Side-chain swaps in an antibody against a restriction endonuclease

The target was a restriction endonuclease from the Terrabacteria group, possibly a single domain of it.

Target sequence: MKARHAPASNDFGADLILEGNERIVIQAKRYSSKEGIKAVQEIYSARGYYKAQTAWVITNNYFTSQAIKLAESTDIQLIDRNKLVDMILNSNNPK

Starting antibody Fv, numbered sequentially along each chain: VH: EVQLVQSGAEVKKPGASVKVSCKASGYTITNHYTYWVRQAPGQGLEWIGEIFPGFGSTNFNEKFKSRATLTVDTSTSTAYLELSSLRSEDTAVYYCARGNVYSYWGQGTLVTVSS VL: DIQMTQSPSSLSASVGDRVTITCKASQNIDDSLAWFQQKPGKAPKGLIYSTDVLRSGVPSRFSGSGSGTDFTLTISSLQPEDFATYYCQQGYRTPYTFGQGTKVEIK

Predicted structure:
Amino acid sequence: MKARHAPASNDFGADLILEGNERIVIQAKRYSSKEGIKAVQEIYSARGYYKAQTAWVITNNYFTSQAIKLAESTDIQLIDRNKLVDMILNSNNPK
Amino acid sequence: EVQLVQSGAEVKKPGASVKVSCKASGYTITNHYTYWVRQAPGQGLEWIGEIFPGFGSTNFNEKFKSRATLTVDTSTSTAYLELSSLRSEDTAVYYCARGNVYSYWGQGTLVTVSS
Amino acid sequence: DIQMTQSPSSLSASVGDRVTITCKASQNIDDSLAWFQQKPGKAPKGLIYSTDVLRSGVPSRFSGSGSGTDFTLTISSLQPEDFATYYCQQGYRTPYTFGQGTKVEIK
């Protein structure tokens, strides 16, 4: 799987594009407050534009209820602070 | 539409292994979390673990960590839970689930461990 | 591991009653608390996530409250279809543990 940054101009709401047996578009956010619906809306549009099969939104915080509701209806995987903390803890203490 | 269809009931002897399947349709299984939960007869829900191959994440309840293996077969869109060294207390209904808020559950797979 | 303790373990109630179920976490879980309903022979069904957010399609008689370690599920006016077992689950740190459950029975 290859990763590349989306172009800074005309990124159409994605930060990263993973190339493998299918394409994944990713938005990664570092904010001091809960991640709102805009990030989910942006990555939904990016999925269409980049003809990706899958879209993720990653934040070092939590998601608002509206972001969660949209992500469920559009099949977008959310990765919040709790998931990231667990990932860090598991990488430092692998099974 | 998202569906999770699990394999059928199993009867095992103590010391054996069981492998429960969870076939997903309506989405790409490798790019989402899949959760595993069990419920012994008359008892509460017990979280076993989770797997997200595309994100490189696998986490277990420590209780099962030495005996449980979670895998995904991308070509068949099927998640698997394998539990080894079975004991009578492993008798339970095993569920797979997915979604950011556990929106979708499989129908459950009864595993009976008896001598 | 974070332990989740529900109270009561069971209760009997009549249609129309206000029902309150509590869930206590052994450490702070912020608002990462969900509630599930389960009927016999069925998979659990999500009711509430993030402490107080109703899932789509869940009747407004269900509500959640709390923060940190102390959480409450309330059914404002119990209906016949609400007789079930209810579980809380923390989503703060793996393993994402459940409470032991609260069985709500008809009086």
């Amino acid at each position: 799987m290859k990763a590349r940054h989306a172009p800074a101009s005309n990124d159409f709401g994605a930060d990263l594009i993973l190339e493998g047996n299918e394409r994944i578009v990713i938005q990664a956010k570092r904010y001091s407050s809960k991640e709102g619906i805009k990030a989910v809306q942006e990555i939904y549009s990016a999925r269409g534009y980049y003809k990706a099969q899958t879209a993720w939104v990653i934040t070092n915080n939590y998601f608002t209820s509206q972001a969660i509701k949209l992500a469920e209806s559009t099949d977008i995987q959310l990765i919040d602070r709790n998931k990231l903390v667990d990932m860090i803890l598991n990488s430092n203490n692998p099974k | 539409e998202v569906q999770l269809v699990q394999s059928g009931a199993e009867v095992k002897k103590p010391g054996a292994s069981v492998k429960v399947s969870c076939k997903a349709s309506g989405y790409t299984i490798t790019n989402h979390y899949t959760y595993w939960v069990r419920q012994a007869p008359g008892q509460g829900l017990e979280w076993i673990g989770e797997i997200f191959p595309g994100f490189g994440s696998t986490n277990f309840n420590e209780k099962f960590k030495s005996r449980a293996t979670l895998t995904v077969d991308t070509s068949t869109s099927t998640a698997y839970l394998e539990l080894s060294s079975l004991r009578s207390e492993d008798t339970a209904v095993y569920y797979c689930a997915r979604g950011n808020v556990y929106s979708y559950w499989g129908q459950g797979t009864l595993v009976t461990v008896s001598s | 591991d974070i332990q989740m303790t529900q109270s009561p373990s069971s209760l009997s109630a009549s249609v129309g009653d206000r029902v309150t179920i509590t869930c206590k976490a052994s450490q702070n879980i912020d608002d990462s608390l969900a509630w599930f309903q389960q009927k016999p022979g069925k998979a659990p069904k999500g009711l509430i996530y993030s402490t107080d957010v109703l899932r789509s399609g869940v009747p407004s008689r269900f509500s959640g409250s709390g923060s940190g370690t102390d959480f409450t599920l309330t059914i404002s006016s119990l209906q016949p279809e609400d007789f079930a077992t209810y579980y809380c689950q923390q989503g703060y740190r793996t393993p994402y543990t459940f409470g032991q459950g609260t069985k709500v029975e008809i009086k």

Every structure and outcome here was a computed prediction of the interface, not a laboratory measurement.

The first step was light-chain Y92W, in CDR-L3, and predicted affinity rose. The tyrosine had only grazed target Y62, N82 and D86. Tryptophan rested against Y62 and hydrogen-bonded to N82 through its backbone, so the broader ring probably filled space that tyrosine had left open. Nearby, light-chain D30 gave up its bond to target Y62 and took over a salt bridge to target K34 from light-chain D31. This design became the reference.

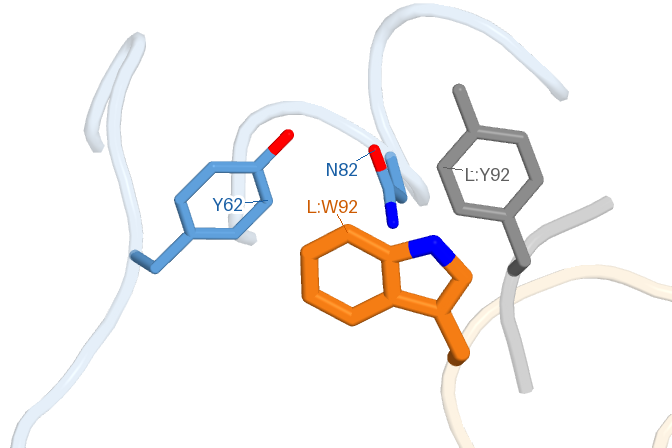
Light-chain Y92W beside target Y62 and N82, with the old side chain gray, the new one orange and target residues blue. Dashes in these pictures mark polar contacts in a single prediction; the discussion ignores those that don't recur across predictions.

With heavy-chain F52L, in CDR-H2, predicted affinity fell. Phenylalanine had lain against target W56, Q77, I79 and M87, whereas leucine reached only W56. This largely hydrophobic patch seemed to need the breadth of a ring, and the swap was dropped.

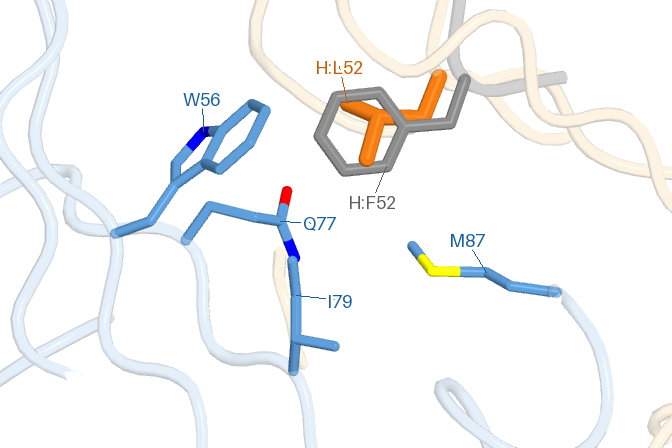
Heavy-chain F52L with target W56, Q77, I79 and M87.

Heavy-chain N100A, in CDR-H3, sent predicted affinity sharply down. Asparagine had hydrogen-bonded to target E72 and Q77 and to the backbone of I76 and L78, while alanine held no lasting contact. An amide can both donate and accept hydrogen bonds, and losing that network likely explained the fall.

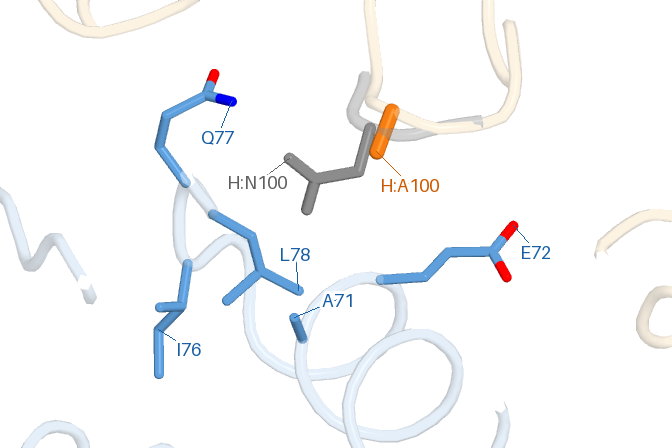
Heavy-chain N100A with target A71, E72, I76, Q77 and L78.

Next came heavy-chain N31G, in CDR-H1, and predicted affinity rose. Asparagine had touched target I24, T54 and W56 and hydrogen-bonded to T54. Glycine kept only the backbone bond to W56, while a bond to target E22 passed from heavy-chain T28 to T30. The contacts did not explain the gain, though glycine may have let the loop settle more comfortably. The swap joined light-chain W92 in the new reference.

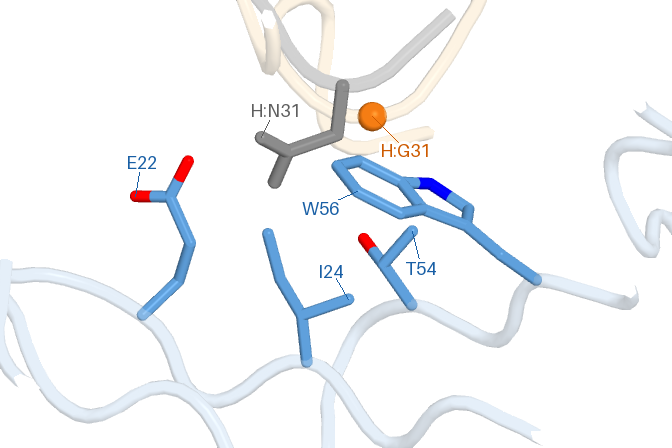
Heavy-chain N31G with target E22, I24, T54 and W56.

Heavy-chain Y33F, also in CDR-H1, left predicted affinity about level. Both rings lay against target Q77, K83 and M87, and the backbone bond to Q77 survived. The hydroxyl appeared dispensable, but with no gain the reference kept tyrosine.

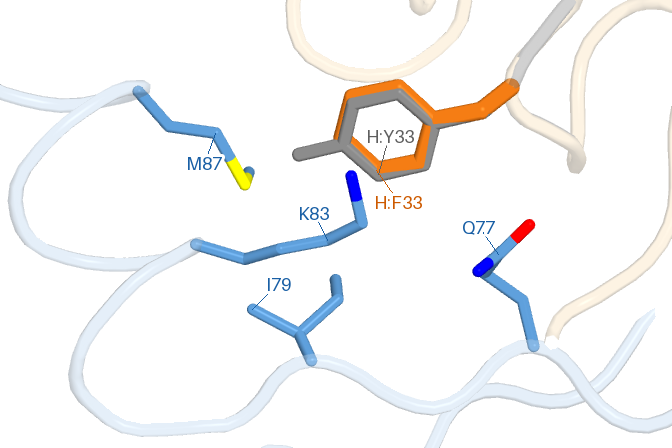
Heavy-chain Y33F with target Q77, I79, K83 and M87.

Light-chain S32A, in CDR-L1, made no real difference to predicted affinity. Serine had bonded to target N82 in the starting design but had no persistent contact in the reference. Alanine had none either, so there was presumably little to lose.

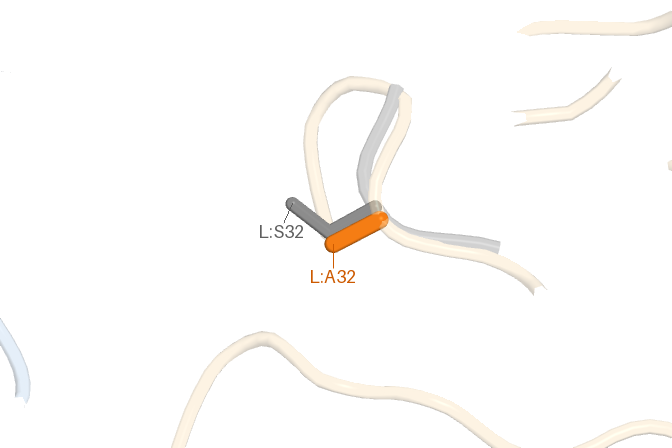
Light-chain S32A, with no target residue near enough to draw.

At heavy-chain G99L, in CDR-H3, predicted affinity fell steeply. Glycine had just brushed target E72, and leucine found no stable partner. The antibody moved on the target: heavy-chain G31 lost its backbone bond to target W56, while heavy-chain T28 and H32 formed bonds to target D75. The loop probably needed glycine's small size or backbone freedom, and the swap was discarded.

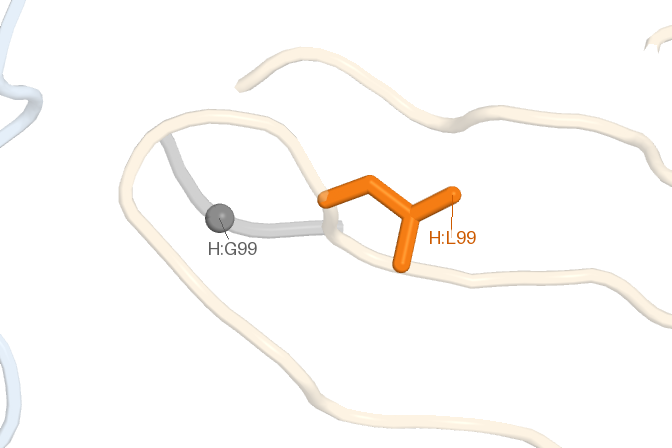
Heavy-chain G99L, with the old binder overlaid on the new pose and no target residue near enough to draw.

Predicted affinity held steady with heavy-chain T30S, in CDR-H1. Threonine's hydrogen bond to target E22 disappeared, and serine merely skimmed target W56. That bond apparently contributed little, and the reference stood.

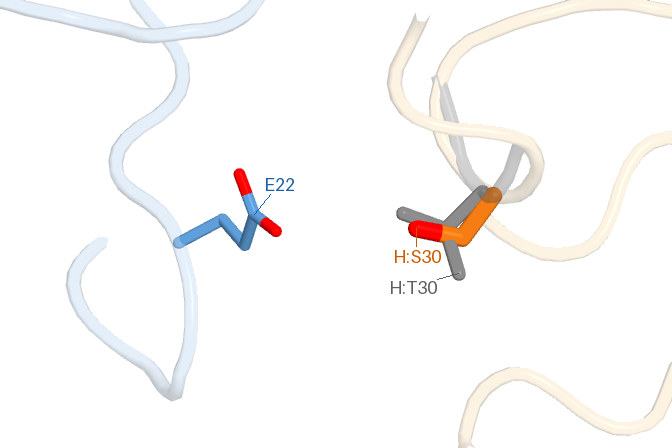
Heavy-chain T30S near target E22.

Heavy-chain T28V, in the same loop, also left predicted affinity roughly unchanged. Valine, similar to threonine in shape but nonpolar, kept the contact with target E22 and added Q53. Touching these polar neighbors seemed to earn nothing, so threonine stayed.

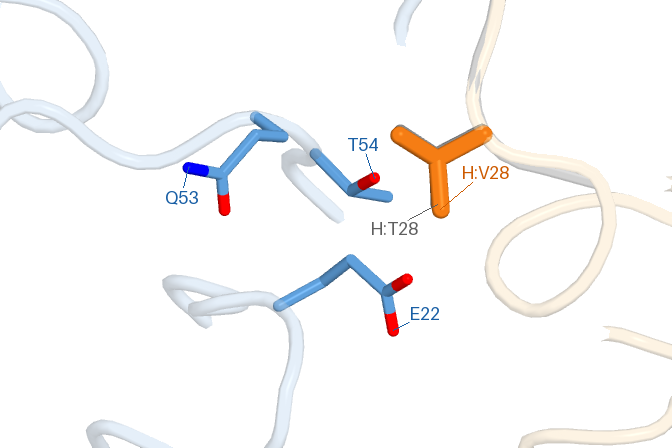
Heavy-chain T28V with target E22, Q53 and T54.

After light-chain T94S, in CDR-L3, predicted affinity was much the same. Serine preserved the hydrogen bond to target D86 but lost threonine's snug fit against it. Heavy-chain N59 gained a bond to D86, and light-chain Y96 lost one to target K83. The methyl group looked optional, and the reference remained.

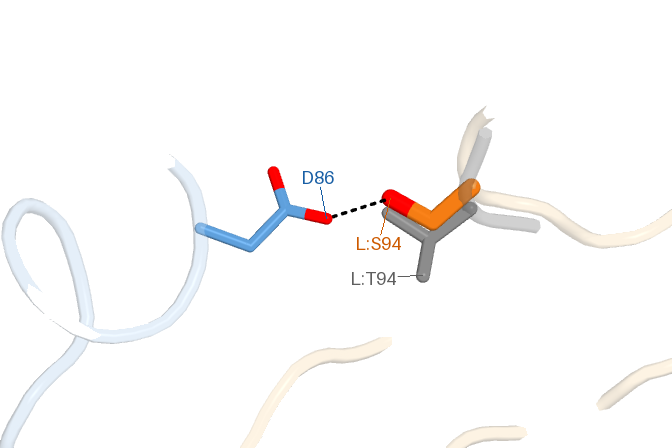
Light-chain T94S beside target D86.

The next step, heavy-chain F55L in CDR-H2, hardly moved predicted affinity. Leucine still met target W56 and M87, though it no longer reached I58. Unlike heavy-chain position 52, this site seemed content with a smaller hydrophobic group, although the swap was not kept.

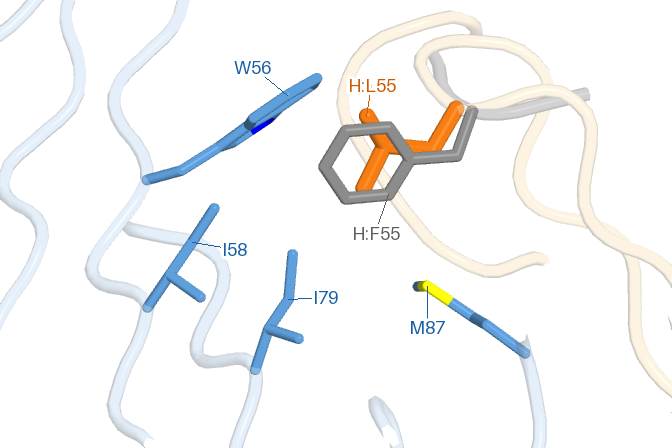
Heavy-chain F55L with target W56, I58, I79 and M87.

Light-chain D31E, in CDR-L1, was neutral for predicted affinity. Aspartate had been only faintly in touch with target K34, and the longer glutamate formed no dependable contact. With light-chain D30 already paired to that lysine, this acid probably had little to do.

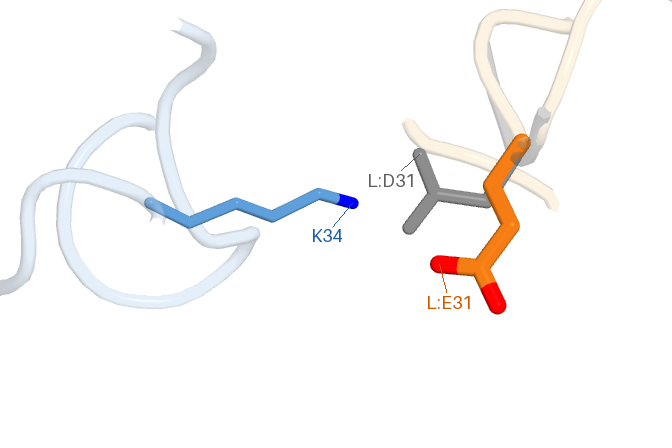
Light-chain D31E near target K34.

With heavy-chain T30I, predicted affinity again stayed level. Isoleucine exchanged the hydrogen bond to target E22 for contact with target M1. Together with the serine result, this suggested a permissive position, and the reference was unchanged.

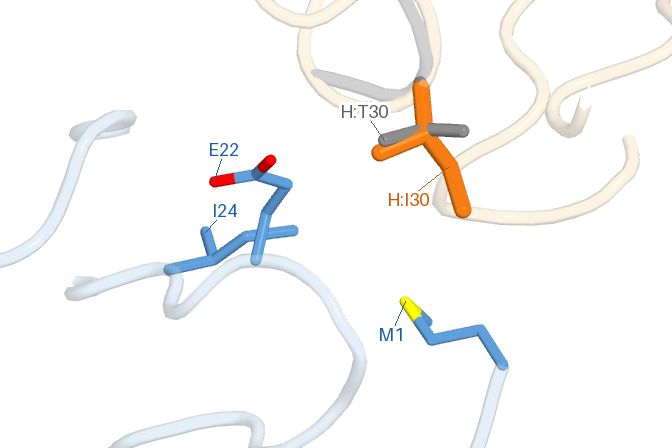
Heavy-chain T30I with target M1, E22 and I24.

Heavy-chain S103A, in CDR-H3, brought no clear change in predicted affinity. Serine had nestled against target E72 and hydrogen-bonded to it, whereas alanine hardly reached it. That bond seemed expendable, perhaps because heavy-chain N100 also engaged E72. Serine was retained.

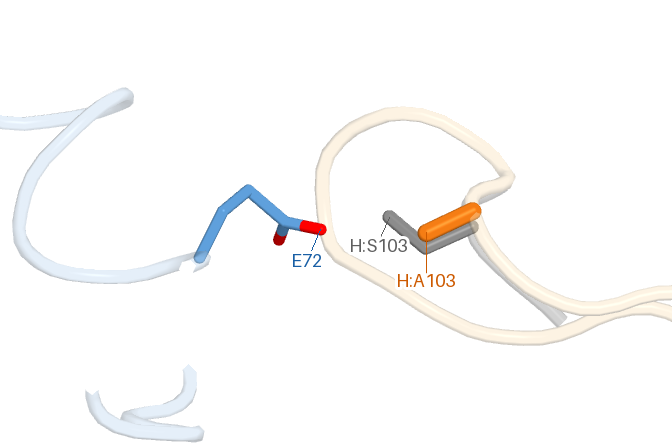
Heavy-chain S103A beside target E72.

Predicted affinity was likewise flat for light-chain S50T, in CDR-L2. Both residues leaned on target S65, and the added methyl found no new partner, so the reference carried on.

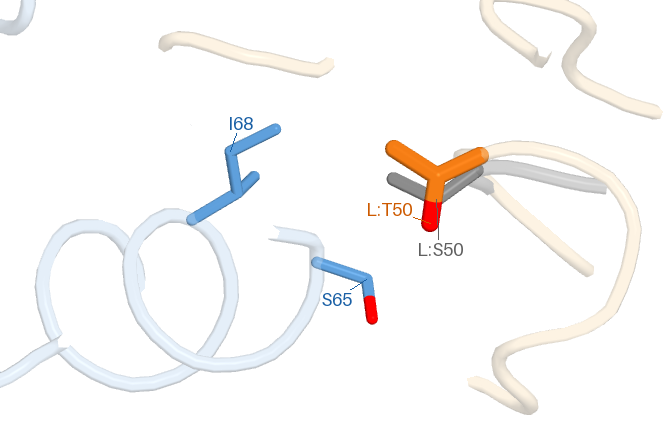
Light-chain S50T with target S65 and I68.

Heavy-chain Y33K made predicted affinity fall a long way. Lysine kept the backbone bond to target Q77 and the contact with M87, but lost the ring's packing against Q77 and K83. Target K83 also lost its hydrogen bond to heavy-chain Y35 and its salt bridge to heavy-chain E50. Since phenylalanine had been tolerated, the likely causes were the missing ring and a positive charge placed beside K83. The swap was rejected.

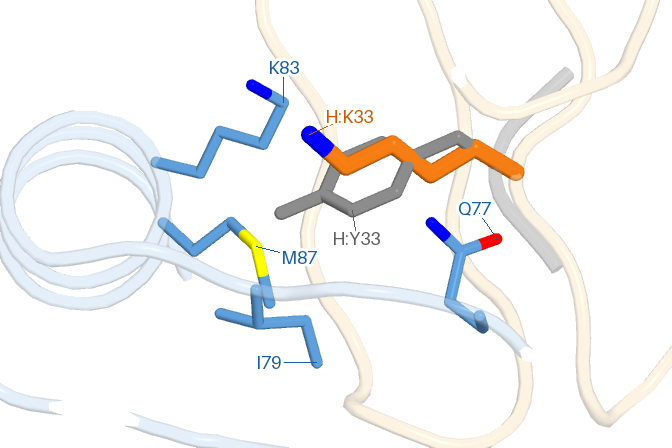
Heavy-chain Y33K with target Q77, I79, K83 and M87.

Light-chain Y49L, in the framework, left predicted affinity about where it was. Leucine covered target I68 and K69 as tyrosine had, suggesting that nonpolar bulk was enough. Backbone bonds to target E72 and K69 appeared elsewhere and other contacts faded, with no net benefit.

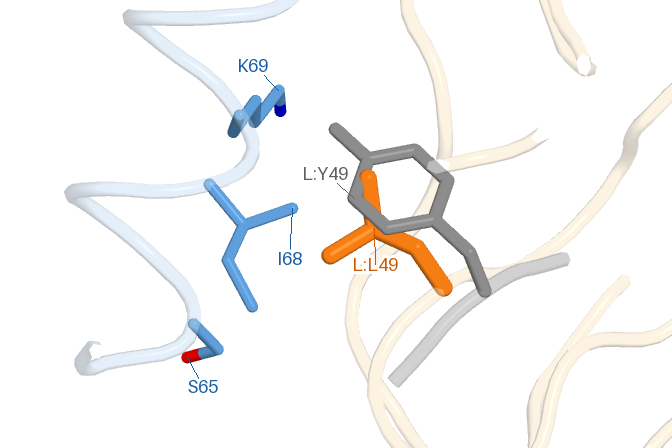
Light-chain Y49L with target S65, I68 and K69.

The best design overall was therefore the reference carrying light-chain Y92W and heavy-chain N31G. Its predicted affinity was above that of the start, and its interface was modelled with moderate confidence.

Final sequence: VH: EVQLVQSGAEVKKPGASVKVSCKASGYTITGHYTYWVRQAPGQGLEWIGEIFPGFGSTNFNEKFKSRATLTVDTSTSTAYLELSSLRSEDTAVYYCARGNVYSYWGQGTLVTVSS VL: DIQMTQSPSSLSASVGDRVTITCKASQNIDDSLAWFQQKPGKAPKGLIYSTDVLRSGVPSRFSGSGSGTDFTLTISSLQPEDFATYYCQQGWRTPYTFGQGTKVEIK

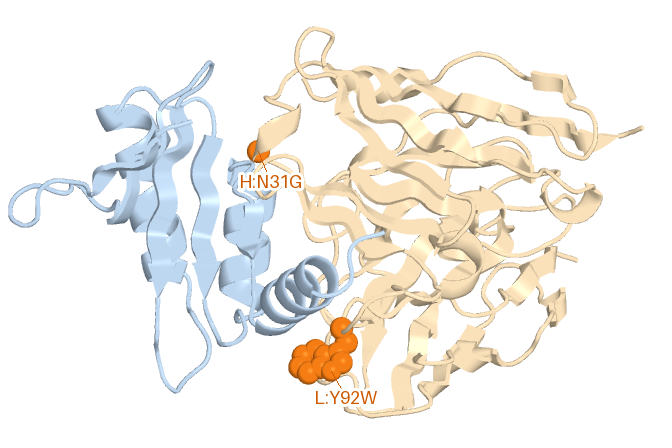
The whole final complex, with the target pale blue, the binder pale orange and the side chains that differ from the start as orange spheres.

So what did this target want? The predictions favored an amide at heavy-chain 100, bonding to target E72, Q77 and the backbone of I76 and L78, with glycine beside it at heavy-chain 99. They favored aromatic rings at heavy-chain 33, against target Q77, K83 and M87, and at heavy-chain 52, across target W56, Q77, I79 and M87. Tryptophan did better than tyrosine at light-chain 92, against target Y62, and glycine better than asparagine at heavy-chain 31, beside target W56.

Leucine sufficed at heavy-chain 55 and light-chain 49, and the swaps tried at heavy-chain 28, 30 and 103 and light-chain 31, 32, 50 and 94 mattered little. What the predictions argued against was stripping the amide from heavy-chain 100, adding bulk at heavy-chain 99, shrinking the ring at heavy-chain 52, or replacing the ring at heavy-chain 33 with a positive charge next to target K83.